Designing a minibinder against elongation factor Tu

Elongation factor Tu is the protein that delivers aminoacyl-tRNA to the bacterial ribosome, and the target used here may represent just one of its domains. The site combines stretches of loop with neighbouring strands, and offers a mixture of charged, polar and nonpolar side chains.

The target sequence is: MRDPDVEAIFKFIKPEDGGRKLCVSGYRPAHKVCENYLTTGIHHYYDKDIVYPGEFIWGTITFITPEYYPNCLWKGKIITIQEGRKIVGYAEIVKIFNKILRSDNKTEHDNGV

The starting design, a helical minibinder of 77 residues, is: SEFEFTEEMLDEVRKISRKVVKEWKADGDDDEAIISAAMGEIDDYFEDDLGFTPQQALNVDKKSEQLYNIIVSILNQ

In silico complex, binder last:
């Protein structure tokens, strides 16, 4: 298995609100990594084999095609976790290991208009 | 692993995958949306139709790569 691309904090929506009952390492949902762009990533959760909604869970994501969306992630960004159009959770990016994904926001916005 | 999908389970997984792929391609959805939607419906099949407990559902997730590959194969047909 390829080295992880990011470290993240996960929070899953409870099943009564439409989310999953549980997740395990190897879960490979879609993530909205930038506007109108969903991509599969594989989760690995620290400390537990089974994780449940309602708690903040630390782990990693390994994306299947990170080269297709360079420079779109930064520390503190929150991306969705989805099954089709249904949001089942969120991931807050804590650390970016794969430099191709890193945006440091060095470019100023064009102008202040 | 001790858990294996039966042929009946895999036939239903393929049936669900073909249905989702056909419907969502007609709507113009991208591949990753289609794959994740199919995975969600497959999870519902195991939980609702087969009555899998959370512990049994863990076995499905541990083998999710096999299901993912089936969906991708159908998507590319």
């Amino acid at each position: 298995m390829r080295d992880p691309d990011v470290e993240a904090i996960f929070k899953f929506i409870k099943p009564e609100d439409g989310g999953r009952k549980l997740c395990v390492s190897g879960y490979r949902p879609a993530h909205k990594v930038c506007e109108n762009y969903l991509t599969t990533g594989i989760h690995h959760y620290y400390d537990k084999d089974i994780v449940y909604p309602g708690e903040f869970i630390w782990g990693t994501i390994t994306f299947i095609t990170p080269e297709y969306y360079p420079n779109c992630l930064w520390k503190g960004k929150i991306i969705t976790i989805q099954e089709g159009r249904k949001i089942v959770g969120y991931a807050e990016i804590v650390k970016i290991f794969n430099k191709i994904l890193r945006s440091d926001n060095k470019t100023e916005h064009d102008n202040g208009v | 692993s001790e858990f294996e999908f039966t042929e009946e389970m895999l036939d239903e997984v393929r049936k669900i995958s073909r249905k989702v792929v056909k419907e969502w391609k007609a709507d113009g959805d991208d591949d990753e949306a289609i794959i994740s939607a199919a995975m969600g419906e497959i999870d519902d099949y195991f939980e609702d139709d087969l009555g899998f407990t959370p512990q049994q559902a863990l076995n499905v997730d541990k083998k999710s790569e096999q299901l993912y590959n089936i969906i991708v194969s159908i998507l590319n047909q």

All structures and changes in binding described here are predictions from a computational model, not experimental observations. Each mutant is made from the working design, the best one so far, and is compared with it. Mutations always refer to the binder.

What does D61Y, in the binder's third helix, do to the starting design? The mutant scores far above it. The aspartate packs only against target V24, whereas the tyrosine keeps that contact, extends to target G26 and Y27, and forms a hydrogen bond with target R20. A ring tipped with a hydroxyl seems well suited to this loop, since it can cover nonpolar surface and still reach a polar partner. D61Y becomes part of the working design.

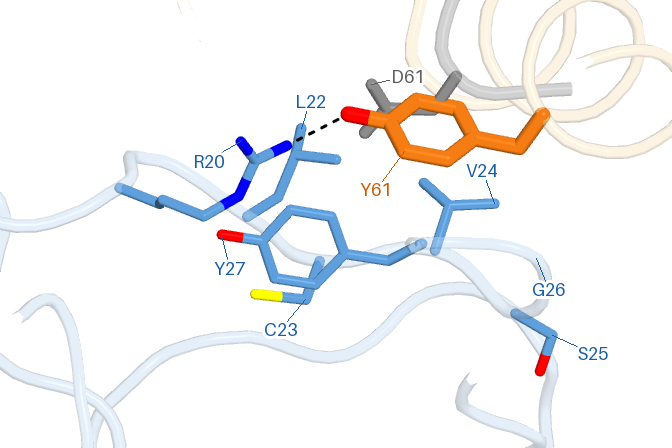
D61Y beside target R20, V24, G26 and Y27, with the old side chain in gray, the new one in orange and target residues in blue. The close-ups each come from a single predicted structure, whose polar contacts are dashed; the text counts only contacts that most of the models share.

How does S64M, one turn further along that helix, compare? It scores about the same as the working design. The serine hydrogen bonds to the backbone of target G26 and to target R28, on which it also packs. Methionine retains only the packing. Elsewhere, binder E47 gives up a salt bridge with target R20 and settles against target K21, while binder L58 picks up target I50. These gains and losses may roughly cancel, and the serine stays.

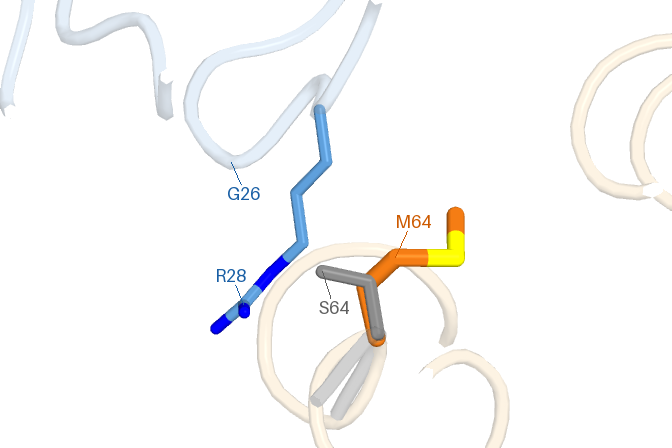
S64M with target G26 and R28.

What happens when E32D shortens an acidic side chain in the second helix? Predicted binding is essentially unchanged. The glutamate lies against target L38 and T39 and hydrogen bonds to both the backbone and the side chain of target T40. Aspartate keeps the packing but loses those bonds, and binder S36 gains a contact with target P29. The bonds to T40 therefore appear dispensable in this setting. The working design keeps E32.

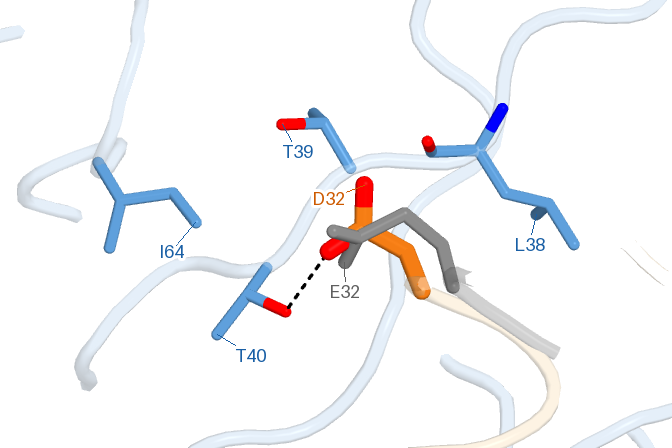
E32D next to target L38, T39, T40 and I64.

What is the effect of E2I, in the loop at the start of the binder? It is predicted to impair binding. Neither the glutamate nor the isoleucine makes a steady contact with the target, so the contacts do not explain the result. The mutation is dropped.

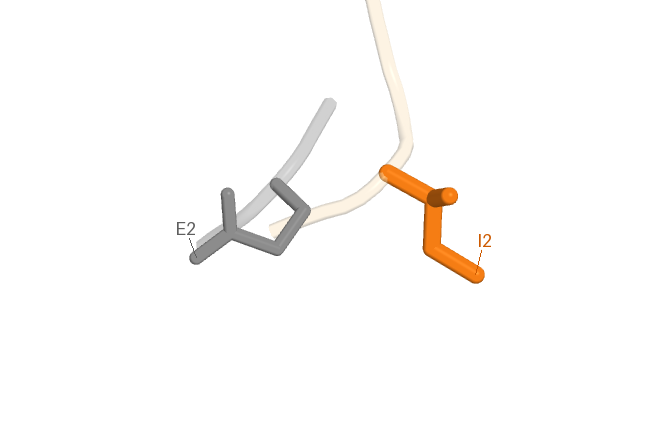
E2I, with no target residue near enough to be drawn.

How does the second helix respond to S36F? The mutant scores far below the working design. The serine sits against target A30 and E83 and makes a hydrogen bond to the backbone of target G84. With phenylalanine there, the model cannot place the binder with confidence, so no new contacts can be described. A likely reading is that the helix comes very close to the target here, leaving room for a small hydroxyl but not for a ring. S36 is retained.

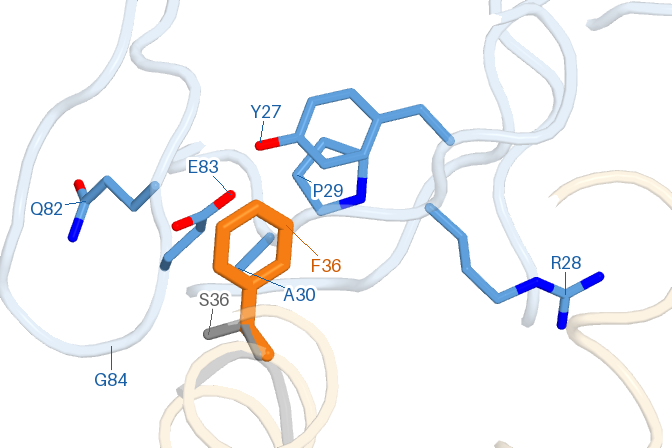
S36F laid onto the earlier design's pose, among target residues including A30, E83 and G84.

What follows from E65R, a charge reversal in the third helix? The mutation is predicted to impair binding severely. The glutamate packs against target R28, while the arginine only grazes it. Placing one positive side chain beside another probably discourages a close approach that the acidic residue allows. The glutamate remains.

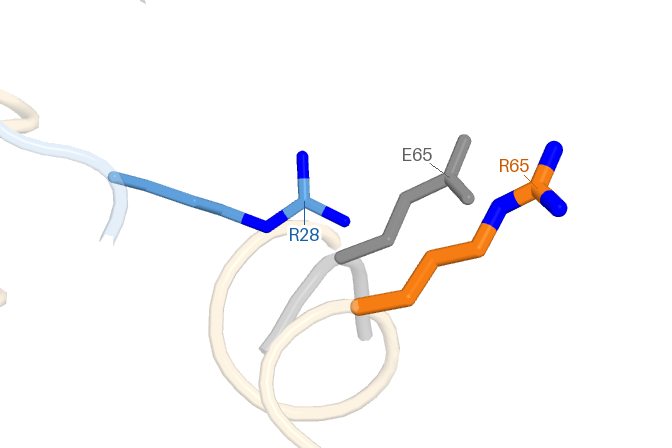
E65R alongside target R28.

How does M39E, in the second helix, fare? It falls far below the working design. Methionine and glutamate both make only marginal contact with target R28, so the contacts leave the drop unexplained. One possibility is that the methionine supports the packing of the binder's own helices, a job that a charged residue would do poorly. Whatever the cause, an acid near a target arginine is no guarantee of a gain, and M39 stays.

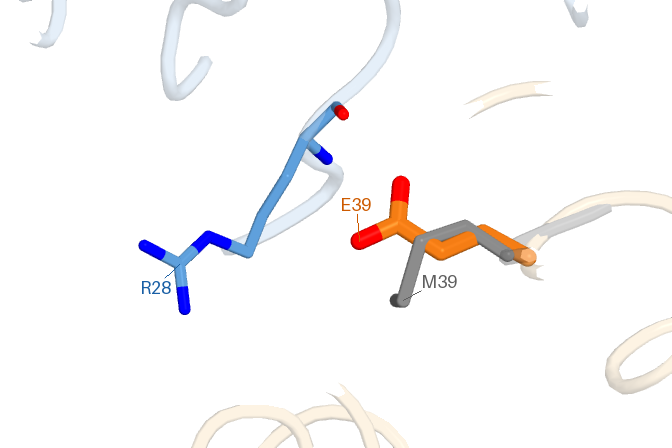
M39E and target R28.

What does P54M, early in the third helix, bring? The mutant scores far below the working design. Proline rests on target L22 and I50, and methionine touches both and reaches target Y52 as well. The added contact clearly does not account for the loss. Proline often suits the first turn of a helix, and its rigid, compact ring may position this end of the binder in a way that a flexible chain cannot. The proline is kept.

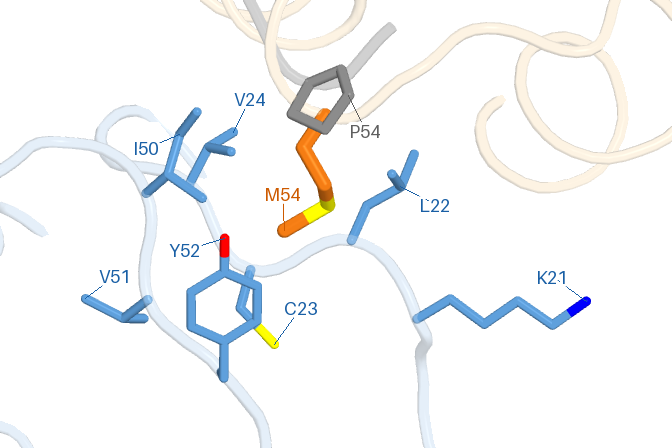
P54M near target L22, I50, Y52 and their neighbours.

Further along the third helix, what comes of Y68M? Predicted binding is much weaker. The tyrosine packs against both target R28 and target T40, but the methionine holds on to R28 alone. A broad, flat ring can lie along an arginine while also touching a second residue, and the thinner side chain seems unable to span the two. The working design keeps Y68.

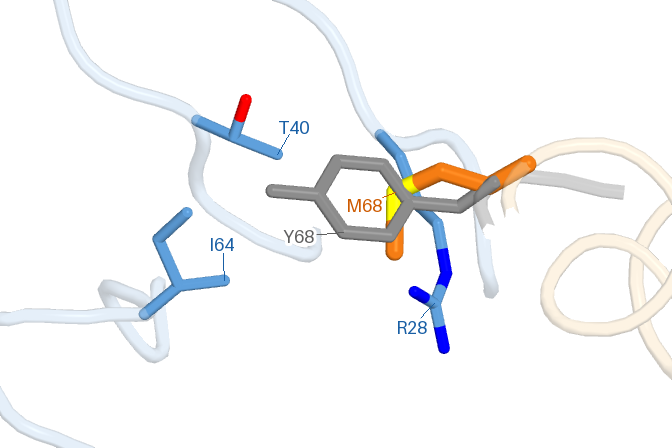
Y68M with target R28, T40 and I64.

What about D27H, in the first helix? The mutant scores level with the working design. The aspartate only brushes target R85, and the histidine does the same. This position appears to sit at the rim of the interface, where giving up a negative charge matters little. The mutation is not carried forward.

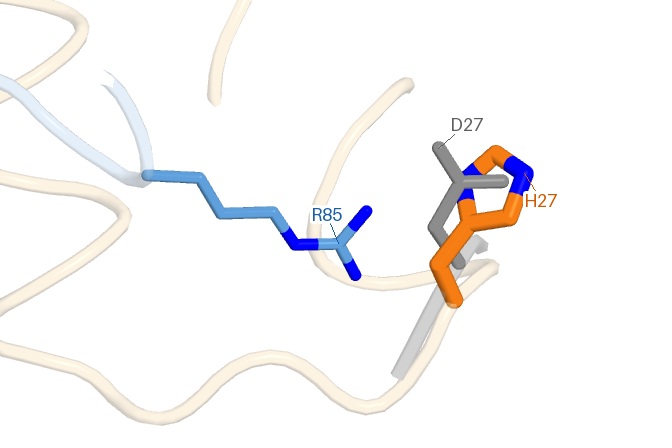
D27H beside target R85.

How does Y68L, a branched replacement in the third helix, turn out? It is predicted to impair binding greatly. Where tyrosine lies against target R28 and T40, leucine makes only a glancing contact with R28, and binder E32 also loses its packing on target L38. Taken with the methionine mutant, this suggests that being hydrophobic is not enough at position 68, and that the reach and shape of the tyrosine matter. Y68 stays.

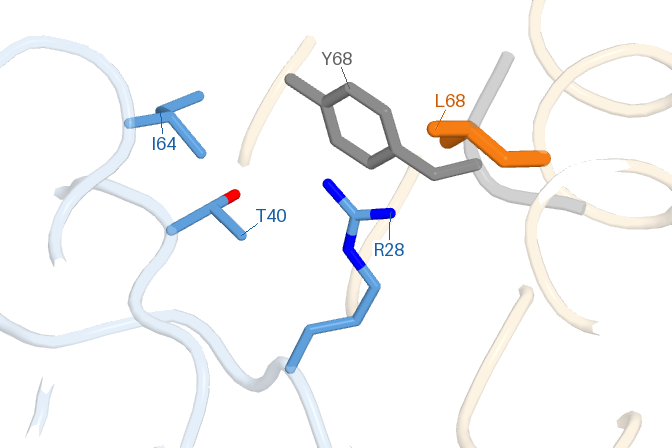
Y68L shown with target R28, T40 and I64.

What is the result of L58V, also in the third helix? It is predicted to improve binding. In the working design, the leucine packs against target V24 and D49. Valine keeps V24 and exchanges the acidic D49 for the nonpolar target I50. The smaller side chain thus sits between two hydrophobic partners, which is plausibly a better match. L58V joins D61Y in the working design.

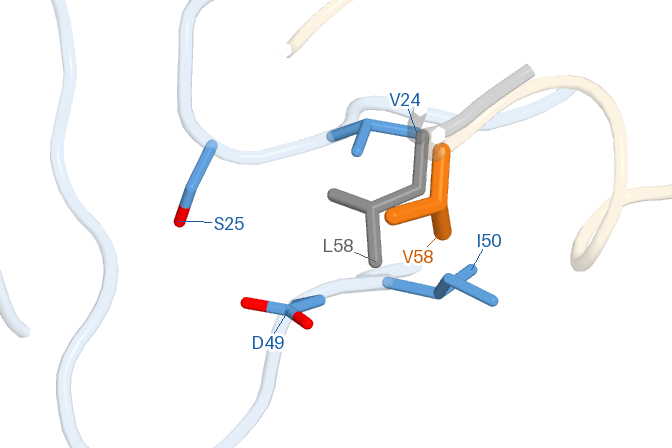
L58V among target V24, S25, D49 and I50.

What does S36R do in the second helix? The mutant scores far below the working design. In place of the serine's snug contacts with target A30, E83 and the G84 backbone, there is no reliable predicted arrangement of the complex. Arginine might in principle pair with target E83, but it fares as poorly as phenylalanine. Since these two very different side chains share their bulk, lack of space is the simplest inference. The serine is retained.

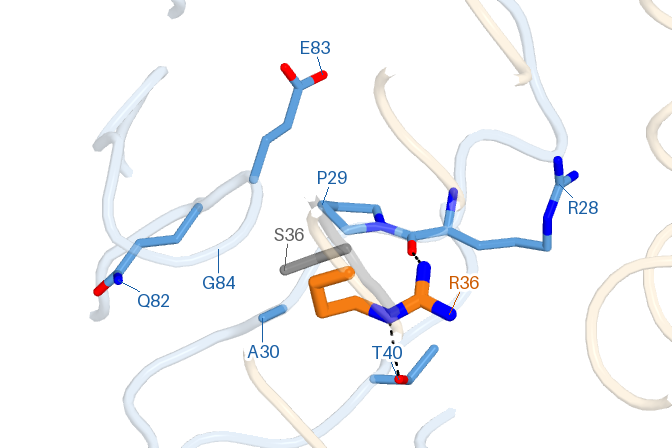
S36R laid onto the earlier design's pose, near target A30, E83 and G84.

How does the conservative mutation E65D, in the third helix, compare? It scores below the working design. The glutamate's packing against target R28 is replaced by a salt bridge from the aspartate, and binder Y68 loses contact with target T40. The new ion pair apparently does not repay the lost packing. Together with E65R, this suggests that position 65 benefits from both the charge and the length of glutamate, which stays in place.

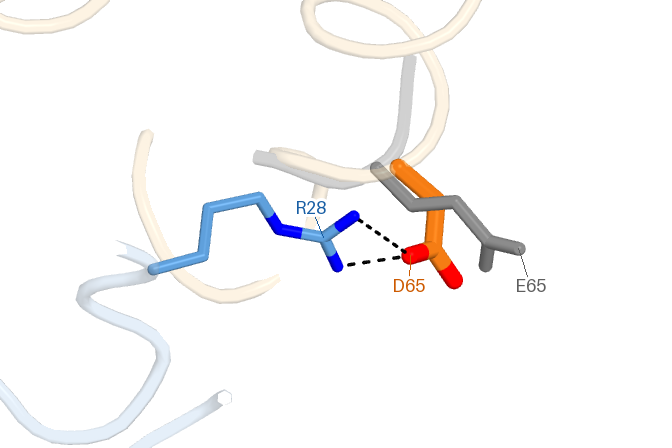
E65D with target R28.

What happens with D43L, in the second helix? The mutant scores above the working design. The aspartate forms a salt bridge with target R20, but it also lies close to the like charge of target E83. Leucine removes that unfavourable pairing and packs against target R20 and Y27, while the neighbouring binder D44 takes up a salt bridge with R20. Binder P54 loses its contact with target I50. The gain probably comes from adding nonpolar packing and easing repulsion without leaving the arginine unpaired. D43L enters the working design.

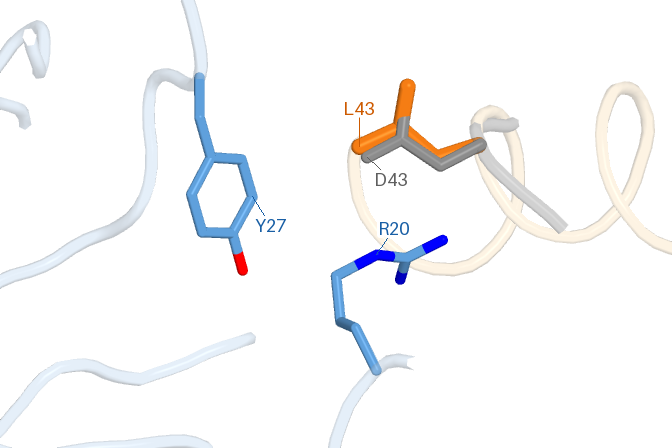
D43L next to target R20 and Y27.

With V58 and L43 now present, how does S64M fare? Again it makes no clear difference to predicted binding. The serine's hydrogen bonds to target G26 and R28 give way to methionine packing on target Y27 and R28, and binder Y61 loses its hydrogen bond to target R20. In both backgrounds, then, polar contacts seem to be traded for packing of similar worth. The working design keeps S64.

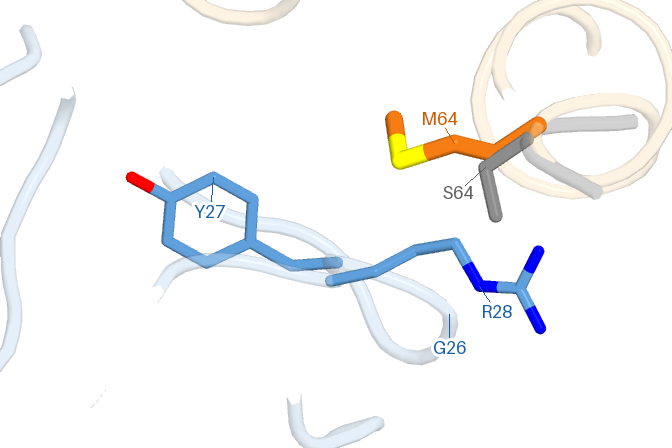
S64M with target G26, Y27 and R28.

What is the effect of A33V, in the second helix? The two designs score about equally. Alanine makes only faint contact with target L38 and G84, whereas valine packs against G84. There is evidently room for a slightly larger side chain in the model, but filling it brings no clear benefit. The alanine remains.

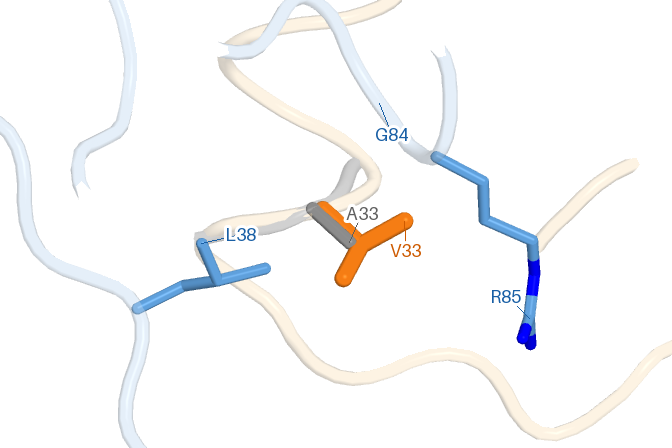
A33V near target L38, G84 and R85.

What does L43K do in the second helix? It is predicted to impair binding sharply. Leucine packs against target R20 and Y27, and lysine keeps only R20, bringing its positive charge next to the arginine's. The effects spread: binder P54 loses target L22, and binder S64 loses both its hydrogen bond and its packing with target R28. Binder Y61 gains a hydrogen bond to the backbone of target L22 and a contact with target C23, but these seem not to compensate. With target R20 and E83 both nearby, either charge at position 43 may meet a like charge, which would explain why leucine outscores both aspartate and lysine. L43 is kept.

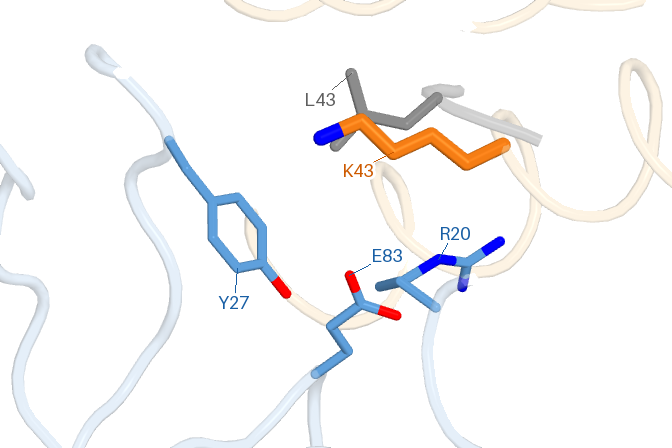
L43K with target R20, Y27 and E83.

The best design overall carries D43L, L58V and D61Y. It scores far above the starting design, and its interface is predicted with confidence.

Its sequence is: SEFEFTEEMLDEVRKISRKVVKEWKADGDDDEAIISAAMGEILDYFEDDLGFTPQQAVNVYKKSEQLYNIIVSILNQ

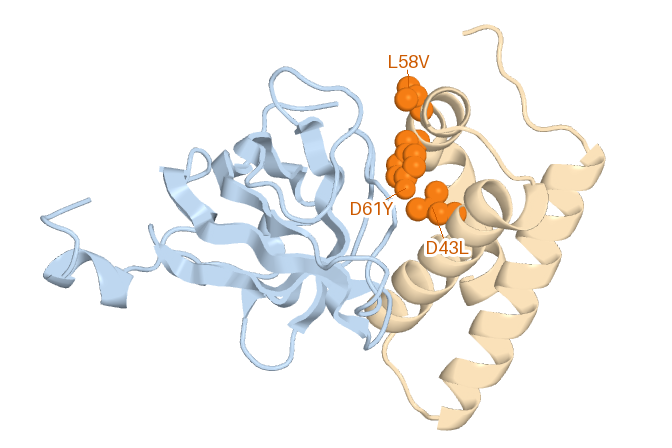
The whole final complex, with the target in pale blue, the binder in pale orange and the side chains that differ from the start as orange spheres.

The predictions favor a binder that covers the target loop from R20 to R28 with well-fitted nonpolar and aromatic side chains. At binder position 61 they favor tyrosine, which packs on target V24 and Y27 and hydrogen bonds to R20. They favor a compact valine at 58, between target V24 and I50, and an uncharged leucine at 43, against target R20 and Y27. Binder P54 is best left on target L22, Y68 across target R28 and T40, and E65 along target R28. Position 36 appears to need a small residue such as serine where it meets target A30, E83 and G84.

In the final model, binder D44 and E47 pair with target R20, D48 with target K21, and D29 with target R85, while binder W24 rests on target G84 and R85, although none of these binder residues is tested by mutation. Binder positions 27, 32, 33 and 64 tolerate the substitutions tried. The predictions argue against bulk at 36, a positive charge at 43 or 65, a shorter acid at 65, methionine at 54, and aliphatic replacements for Y68. They also favor keeping binder M39 and E2, which make little or no contact with the target. Throughout, an extra contact or salt bridge is a poorer guide to predicted binding than how well a side chain's size and charge suit its surroundings.